The target is a type II toxin-antitoxin system death-on-curing family toxin from Enterobacterales.

Target sequence: MNWIDADQLIHIHDRLLQYGKGVPGMPDPDRASAICSRILNRHYYEGVNDIFELAATYLVAVARGHIFNDANKRTALMTTIIFLGNNSILLQYEGFDLEELTVGAATGEYPPERVADMLRKLAGRDE

Starting nanobody, numbered sequentially along the chain: QVQLQESGGGLVQAGGSLRLSCAASGNIYSTLFLGWYRQAPGKEREFVAAITIFSFTTYADSVKGRFTISRDNAKNTVYLQMNSLKPEDTAVYYCASGISGYWGQGTQVTVSS

The predicted pose of the binder on its target:
Amino acid sequence: MNWIDADQLIHIHDRLLQYGKGVPGMPDPDRASAICSRILNRHYYEGVNDIFELAATYLVAVARGHIFNDANKRTALMTTIIFLGNNSILLQYEGFDLEELTVGAATGEYPPERVADMLRKLAGRDE
Amino acid sequence: QVQLQESGGGLVQAGGSLRLSCAASGNIYSTLFLGWYRQAPGKEREFVAAITIFSFTTYADSVKGRFTISRDNAKNTVYLQMNSLKPEDTAVYYCASGISGYWGQGTQVTVSS
Repeated sequence: MNWIDADQLIHIHDRLLQYGKGVPGMPDPDRASAICSRILNRHYYEGVNDIFELAATYLVAVARGHIFNDANKRTALMTTIIFLGNNSILLQYEGFDLEELTVGAATGEYPPERVADMLRKLAGRDE
Repeated sequence: QVQLQESGGGLVQAGGSLRLSCAASGNIYSTLFLGWYRQAPGKEREFVAAITIFSFTTYADSVKGRFTISRDNAKNTVYLQMNSLKPEDTAVYYCASGISGYWGQGTQVTVSS
């Protein structure tokens, strides 16, 4: 499984700020590593093997984790899409509001298992 | 808004090669996950290849081993090297953002026998 590590997560964020708006920087520089380690621990030590549950973990953890001063939700969404893409899973977003999904994950309106189910449907894997 | 501009299409004999290019600009999402789709007359659009900003690639089975996707992140440009072309590869090839249904105008590839 091809993971997103902390350096890649920061790179995604920095690229988003290059082309968008937002205050740069990280309030707590260790938080990116802690969140990425949490996701690895879910897989290796908690037995989570479903890639959509792991993708949902990225989305929720990064969106809520306050790793960056700005763009945490956009970074969470992009990280999730790239994690799935690094593992050969393509999402079909036509007509779907990915920002609403991300906000729902960040606020808790969509619990992680619902986020996983929504991502699975977008990938055509909801059998 | 995403702007996707394809180039490099044309007419080529079977067994030949072409290299397609796609320059992406606008919405940042278009620069993180890019790919190619194609549509032959009377057929549905089909996936060809995709590449992430970290250079992980995915290929349709029908092109695996013949086509190579690559990218230049500094130019926000993705390339599709198409080798060993077959008449079945004849289609309009669309550059696409892997996040939204944004498509370029397409470039025609015609492979003659």

All structures and effects described here are computed, and none rests on measurement.

The first design puts glutamate in place of the binder's Tyr29, leucine in place of Phe33 and asparagine in place of Phe56. Tyr29 (CDR1) touches target Met78, Phe33 (CDR1) touches Gly85 and Leu90, and Phe56 (CDR2) touches Asn2 and Asn86. Think of this set as a predicted upgrade to binding. Glu29 meets target Leu16, Leu33 keeps Leu90, Asn56 keeps Asn86, and CDR3 gains backbone hydrogen bonds to target Tyr93. No single mutation can be credited. This design becomes the reference, the running best on which further mutations are made.

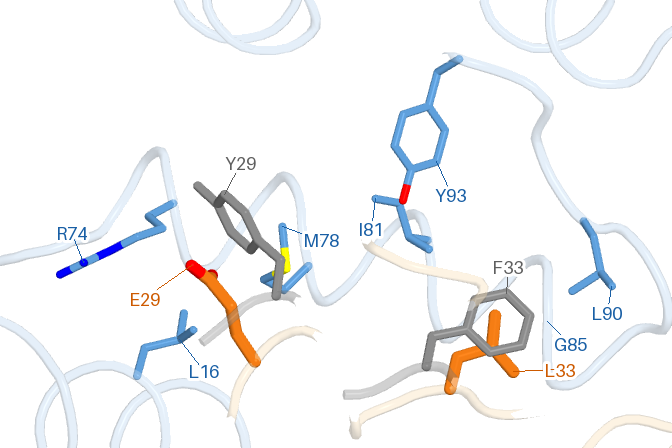
Glutamate in place of Tyr29 and leucine in place of Phe33, with old side chains gray, new ones orange and target residues, including Leu16, Met78 and Leu90, blue. These views use one predicted model apiece and draw its polar contacts as dashes; only those that persist from model to model count as bonds in the text.

Next, tryptophan replaces Leu33, which touches target Leu90, while in CDR3 leucine replaces Ile99 and glycine replaces Ser100. Ile99 contacts target Met78 and Ile81, and both CDR3 residues hydrogen-bond to Tyr93 through their backbones. With these mutations, the binder is expected to bind less tightly. Trp33 retains Leu90, but Leu99 trades Met78 for Leu91 and both backbone bonds disappear. A loosened CDR3 may be responsible, and the reference stands.

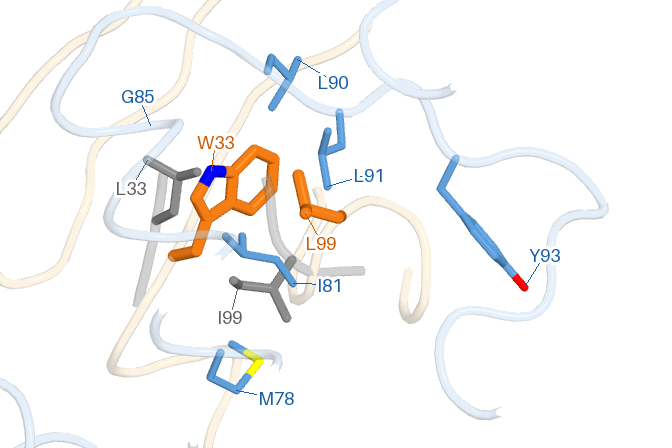
Leucine in place of Ile99 and tryptophan in place of Leu33, near target Met78, Ile81 and Leu90.

Isoleucine is tried in place of Leu32, a CDR1 residue resting against Met78 and Ile82 on a target helix. This variant is thought to be far less able to bind and is dropped. No reliable pose emerges. Both side chains are hydrophobic, so isoleucine's branching near the backbone is the likely difficulty.

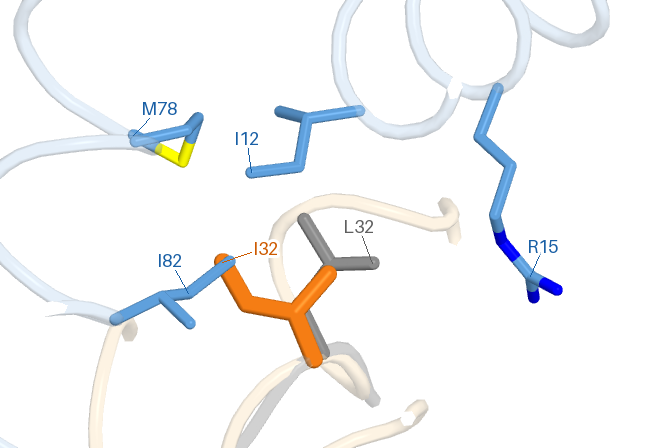
Isoleucine in place of Leu32, laid onto the earlier pose near target Met78 and Ile82.

Binding is evaluated for valine in place of Ser100, whose backbone bonds to target Tyr93. The mutation neither helps nor hurts predicted binding and is not kept. The bond persists, as might be expected of a contact that does not use the side chain.

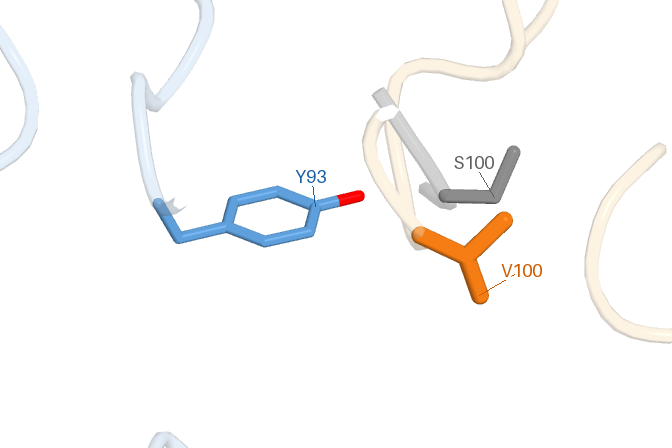
Valine in place of Ser100, beside target Tyr93.

Isoleucine then takes the place of Phe54 in CDR2, whose ring lies against target Gln8, His11, Ile12 and Ile82. Predicted binding after this mutation is sharply reduced, and the reference is unchanged. The model finds no dependable pose, suggesting that a smaller aliphatic group cannot span these helical residues as a flat ring does.

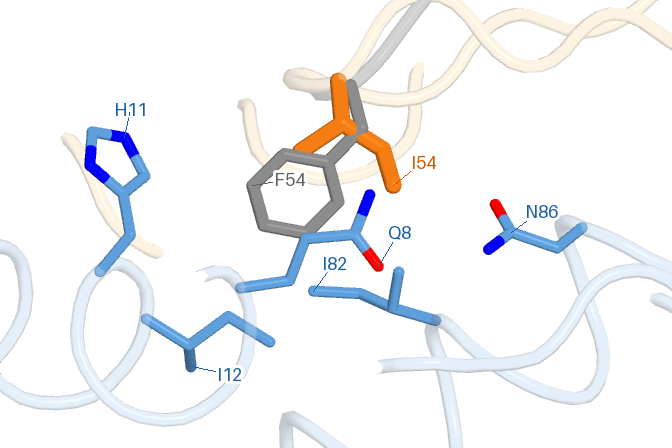
Isoleucine in place of Phe54, laid onto the earlier pose near target Gln8, His11, Ile12 and Ile82.

The next design has phenylalanine in place of Gly98, a CDR3 residue with a backbone bond to target Tyr93. Under this mutation, modelled binding is better. Phe98 keeps the bond and adds contact with target Leu90, although Ser100 loses its own bond to Tyr93. Covering more of the hydrophobic Leu90 probably outweighs that loss. This design becomes the reference.

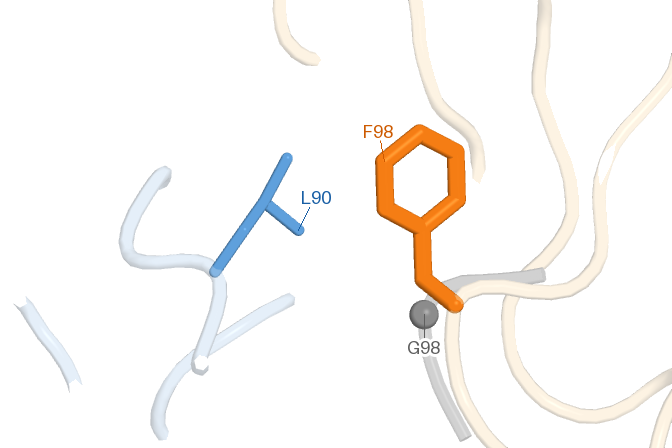
Phenylalanine in place of Gly98, beside target Leu90.

Asparagine is placed at position 33, where the binder's leucine meets target Leu90. Think of this as a large predicted downgrade, and one that is not carried forward. No convincing pose is found, plausibly because a polar amide is a poor partner for a hydrocarbon side chain.

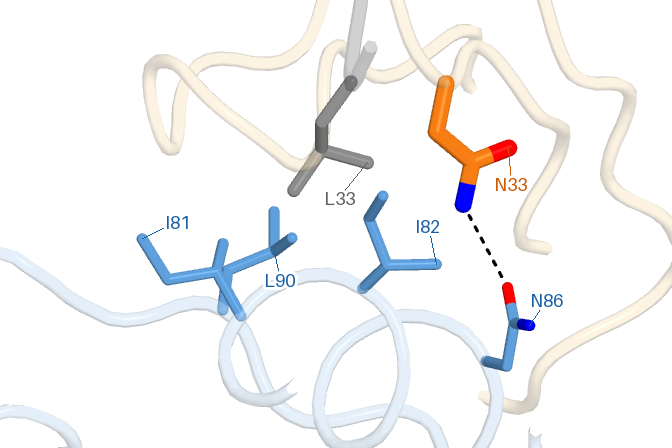
Asparagine in place of Leu33, near target Ile81, Ile82 and Leu90.

Phenylalanine, the starting residue, returns in place of Leu33 and its contact with target Leu90. With it, the binder is expected to bind about as tightly. The ring reaches target Ile81 and Gly85 as well as Leu90, while binder Ala50 loses touch with Leu90. Either side chain appears to serve, and the reference keeps leucine.

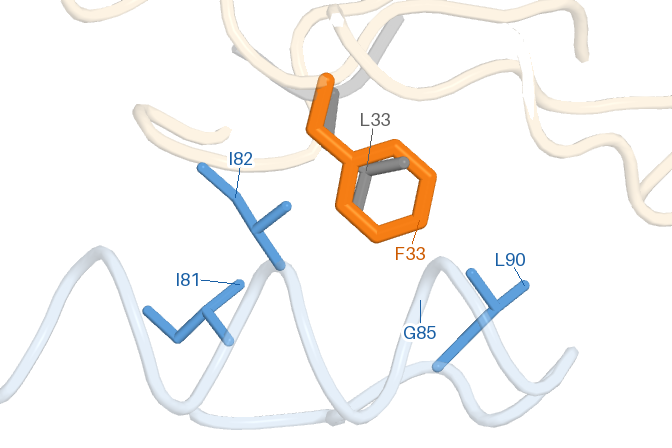
Phenylalanine in place of Leu33, near target Ile81, Gly85 and Leu90.

Isoleucine is also tried in place of Leu33, opposite target Leu90. This variant is thought to be much less able to bind and is set aside. Ile33 touches target Ile81 and no longer Leu90. Hydrophobicity alone seems insufficient: leucine and phenylalanine both branch farther from the backbone, which may let them fit.

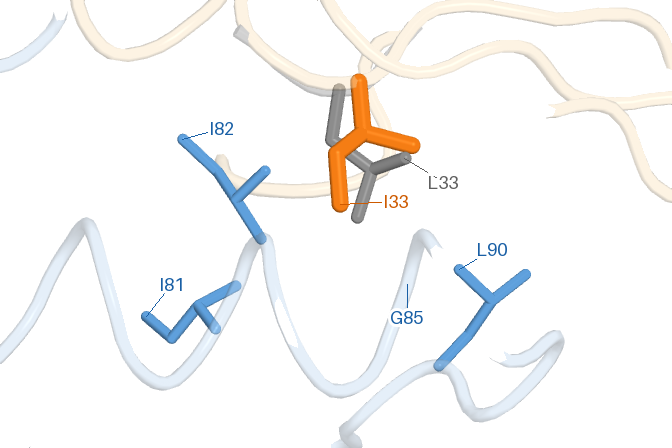
Isoleucine in place of Leu33, near target Ile81 and Leu90.

Binding is next evaluated for threonine in place of Ile28 (CDR1), valine in place of Leu33 and asparagine in place of Thr58 (CDR2). The old residues contact target Tyr19, Leu90 and Ser88, respectively. The combination badly hurts predicted binding and is discarded. It yields no trustworthy pose. Valine shares isoleucine's early branching and is a suspect, though it is not tested alone.

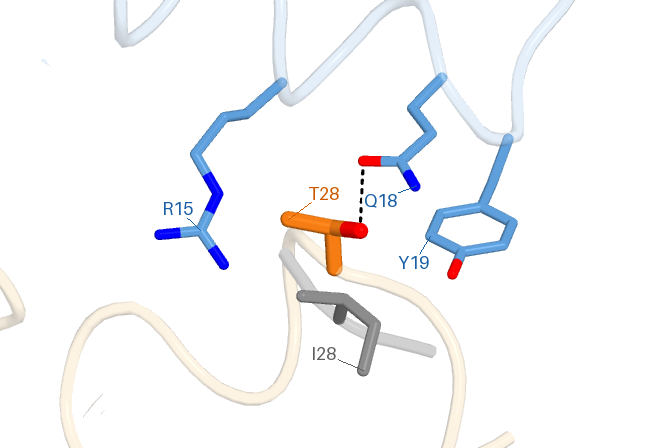
Threonine in place of Ile28, near target Arg15, Gln18 and Tyr19.

Another design has aspartate in place of Thr52 (CDR2) and methionine in place of both Asn56 and Phe98. Thr52 touches target Gly85 and hydrogen-bonds to Asn86, Asn56 touches Asn2 and Asn86, and Phe98 contacts Leu90 and Tyr93. Computed binding after these mutations is greatly reduced, so the reference stays. The binder adopts another pose, with Asp52 bonded to target His11, Met56 against Gln8 and His11, and Met98 against Gly85 and Leu90. Losing the contacts with Asn86 and Tyr93 may contribute.

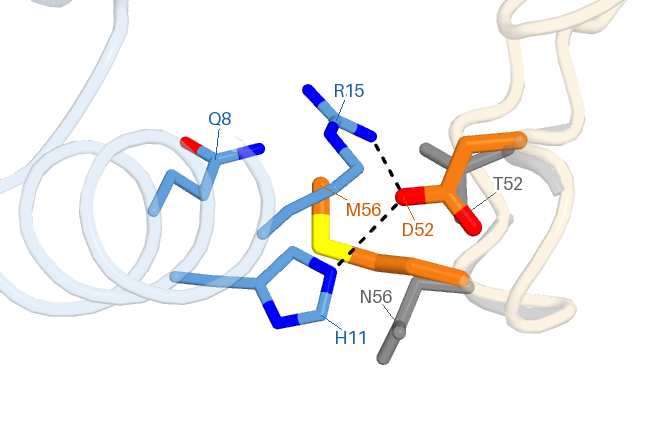
Aspartate in place of Thr52 and methionine in place of Asn56, with the old binder laid onto the new pose near target Gln8, His11 and Arg15.

Phenylalanine is put in place of Glu29, which in the reference touches target Leu16 and forms a salt bridge with Arg74. Under this mutation, predicted binding is far worse, and glutamate is retained. No pose is modelled with confidence. The ring cannot pair with arginine's charge as a carboxylate does, which probably accounts for the loss.

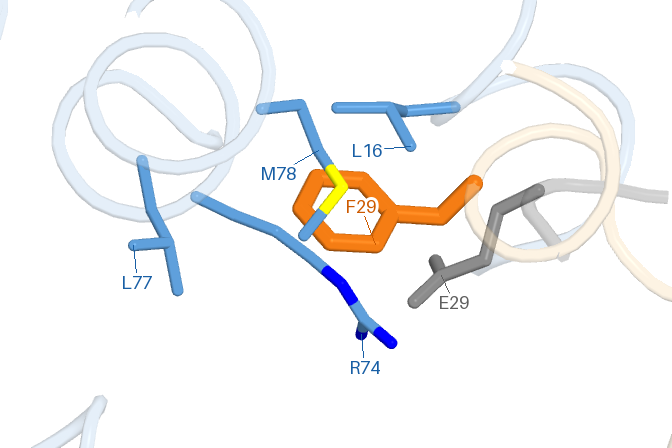
Phenylalanine in place of Glu29, laid onto the earlier pose near target Leu16 and Arg74.

Threonine in place of Ile28, which rests against target Tyr19, is now tested alone. Think of it as a predicted upgrade, which becomes the reference. Thr28 hydrogen-bonds to the backbone of target Arg15, binder Leu32 gains contact with Arg15, and binder Thr57 forms a backbone bond to target Ser88. A small hydroxyl-bearing residue seems to seat CDR1 better. The earlier loss with threonine here therefore probably involved the accompanying mutations.

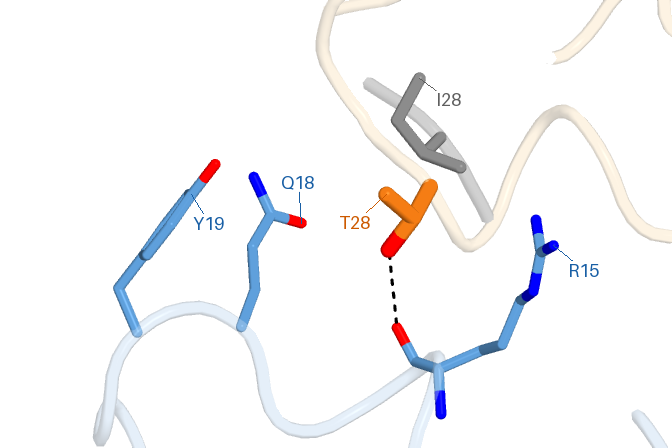
Threonine in place of Ile28, near target Arg15, Gln18 and Tyr19.

The following design has asparagine in place of Thr28, tyrosine in place of Thr31 (CDR1) and leucine in place of Asn56. Both threonines hydrogen-bond to target Arg15, and Asn56 touches Asn2 and Asn86. With these mutations, the binder is expected to bind far less tightly, and none is kept. In an altered pose, Asn28 meets target Gly20, Leu56 meets Ile82, and Tyr31 has no lasting contact. Giving up the bonds to Arg15 is a plausible cause.

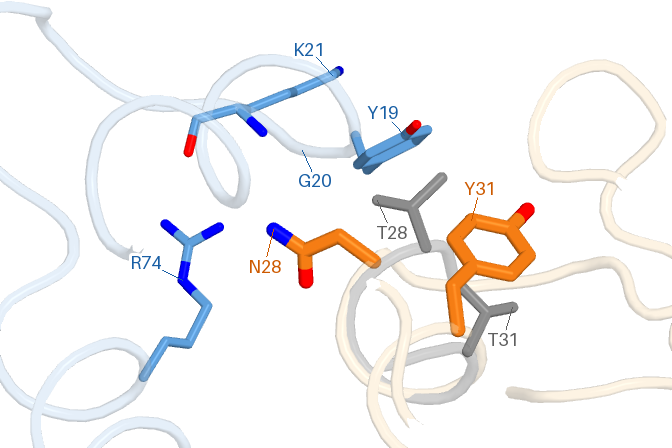
Asparagine in place of Thr28 and tyrosine in place of Thr31, with the old binder laid onto the new pose near target Tyr19 and Gly20.

Asparagine in place of Thr58, which lies against target Ser88, is also tested alone. This variant is thought to be less able to bind and is not adopted. Asn58 bonds to the Ser88 backbone, but binder Thr57 loses its bond to Ser88 and binder Leu32 loses Arg15. The new hydrogen bond apparently does not repay those losses.

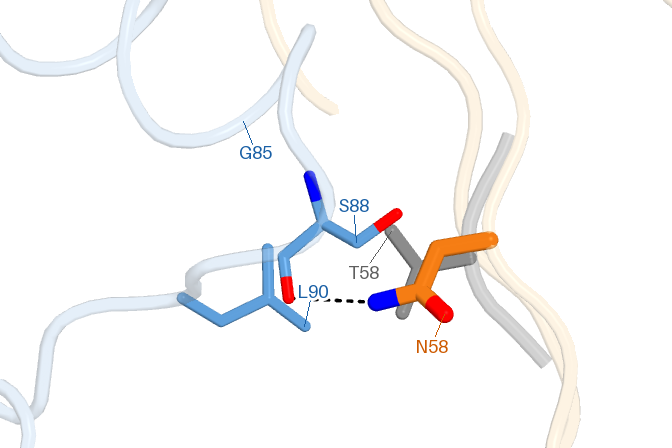
Asparagine in place of Thr58, near target Ser88.

Binding is evaluated for lysine in place of Ile53, a CDR2 residue lying against target Arg15. The mutation severely hurts predicted binding, and the reference stands. No credible pose results. Repulsion is a likely reason, since lysine adds positive charge beside Arg15, which already has binder Arg71 nearby.

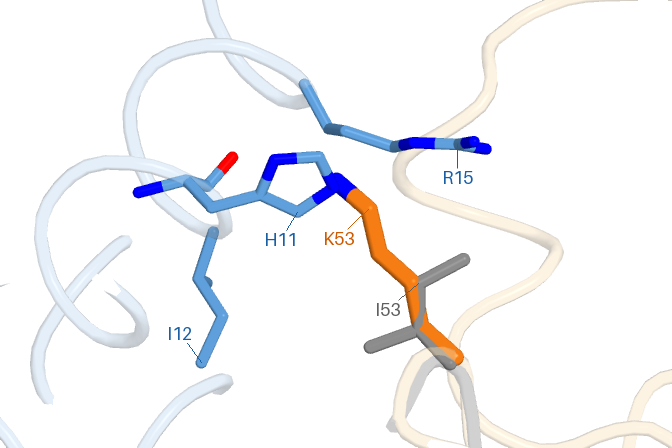
Lysine in place of Ile53, laid onto the earlier pose near target His11, Ile12 and Arg15.

The best design overall carries Thr28, Glu29, Leu33, Asn56 and Phe98. It is predicted to bind far better than the starting nanobody, with a confidently modelled interface.

Final sequence: QVQLQESGGGLVQAGGSLRLSCAASGNTESTLLLGWYRQAPGKEREFVAAITIFSNTTYADSVKGRFTISRDNAKNTVYLQMNSLKPEDTAVYYCASFISGYWGQGTQVTVSS

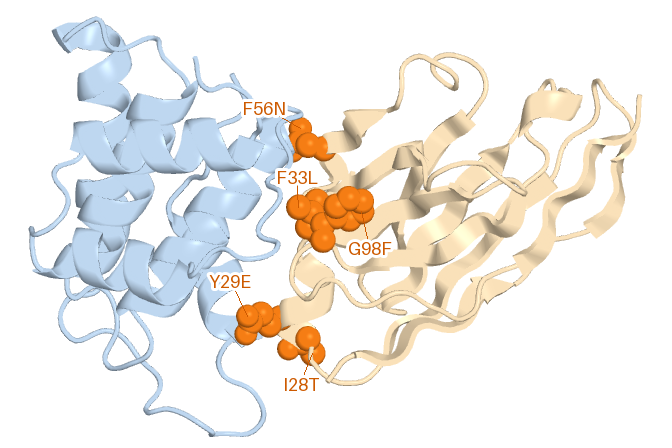
The final complex, with the target pale blue, the binder pale orange and side chains that differ from the start as orange spheres.

The predictions favor a binder that covers this target's hydrophobic residues with well-fitted side chains. These are leucine at 32 against target Met78 and Ile82, phenylalanine at 54 against Gln8, His11, Ile12 and Ile82, and, around Leu90, leucine or phenylalanine at 33 and phenylalanine at 98. Among the polar contacts, they favor glutamate at 29 for target Arg74, threonine at 28 for the Arg15 backbone and threonine at 58 beside Ser88. The bonds from binder Thr31 to Arg15, Thr52 to Asn86 and the CDR3 backbone to Tyr93 also appear worth preserving, though their value is not isolated. Position 100 tolerates serine or valine. The predictions argue against isoleucine at 32, 33 or 54, asparagine at 33 or 58, phenylalanine at 29, and added positive charge near target Arg15.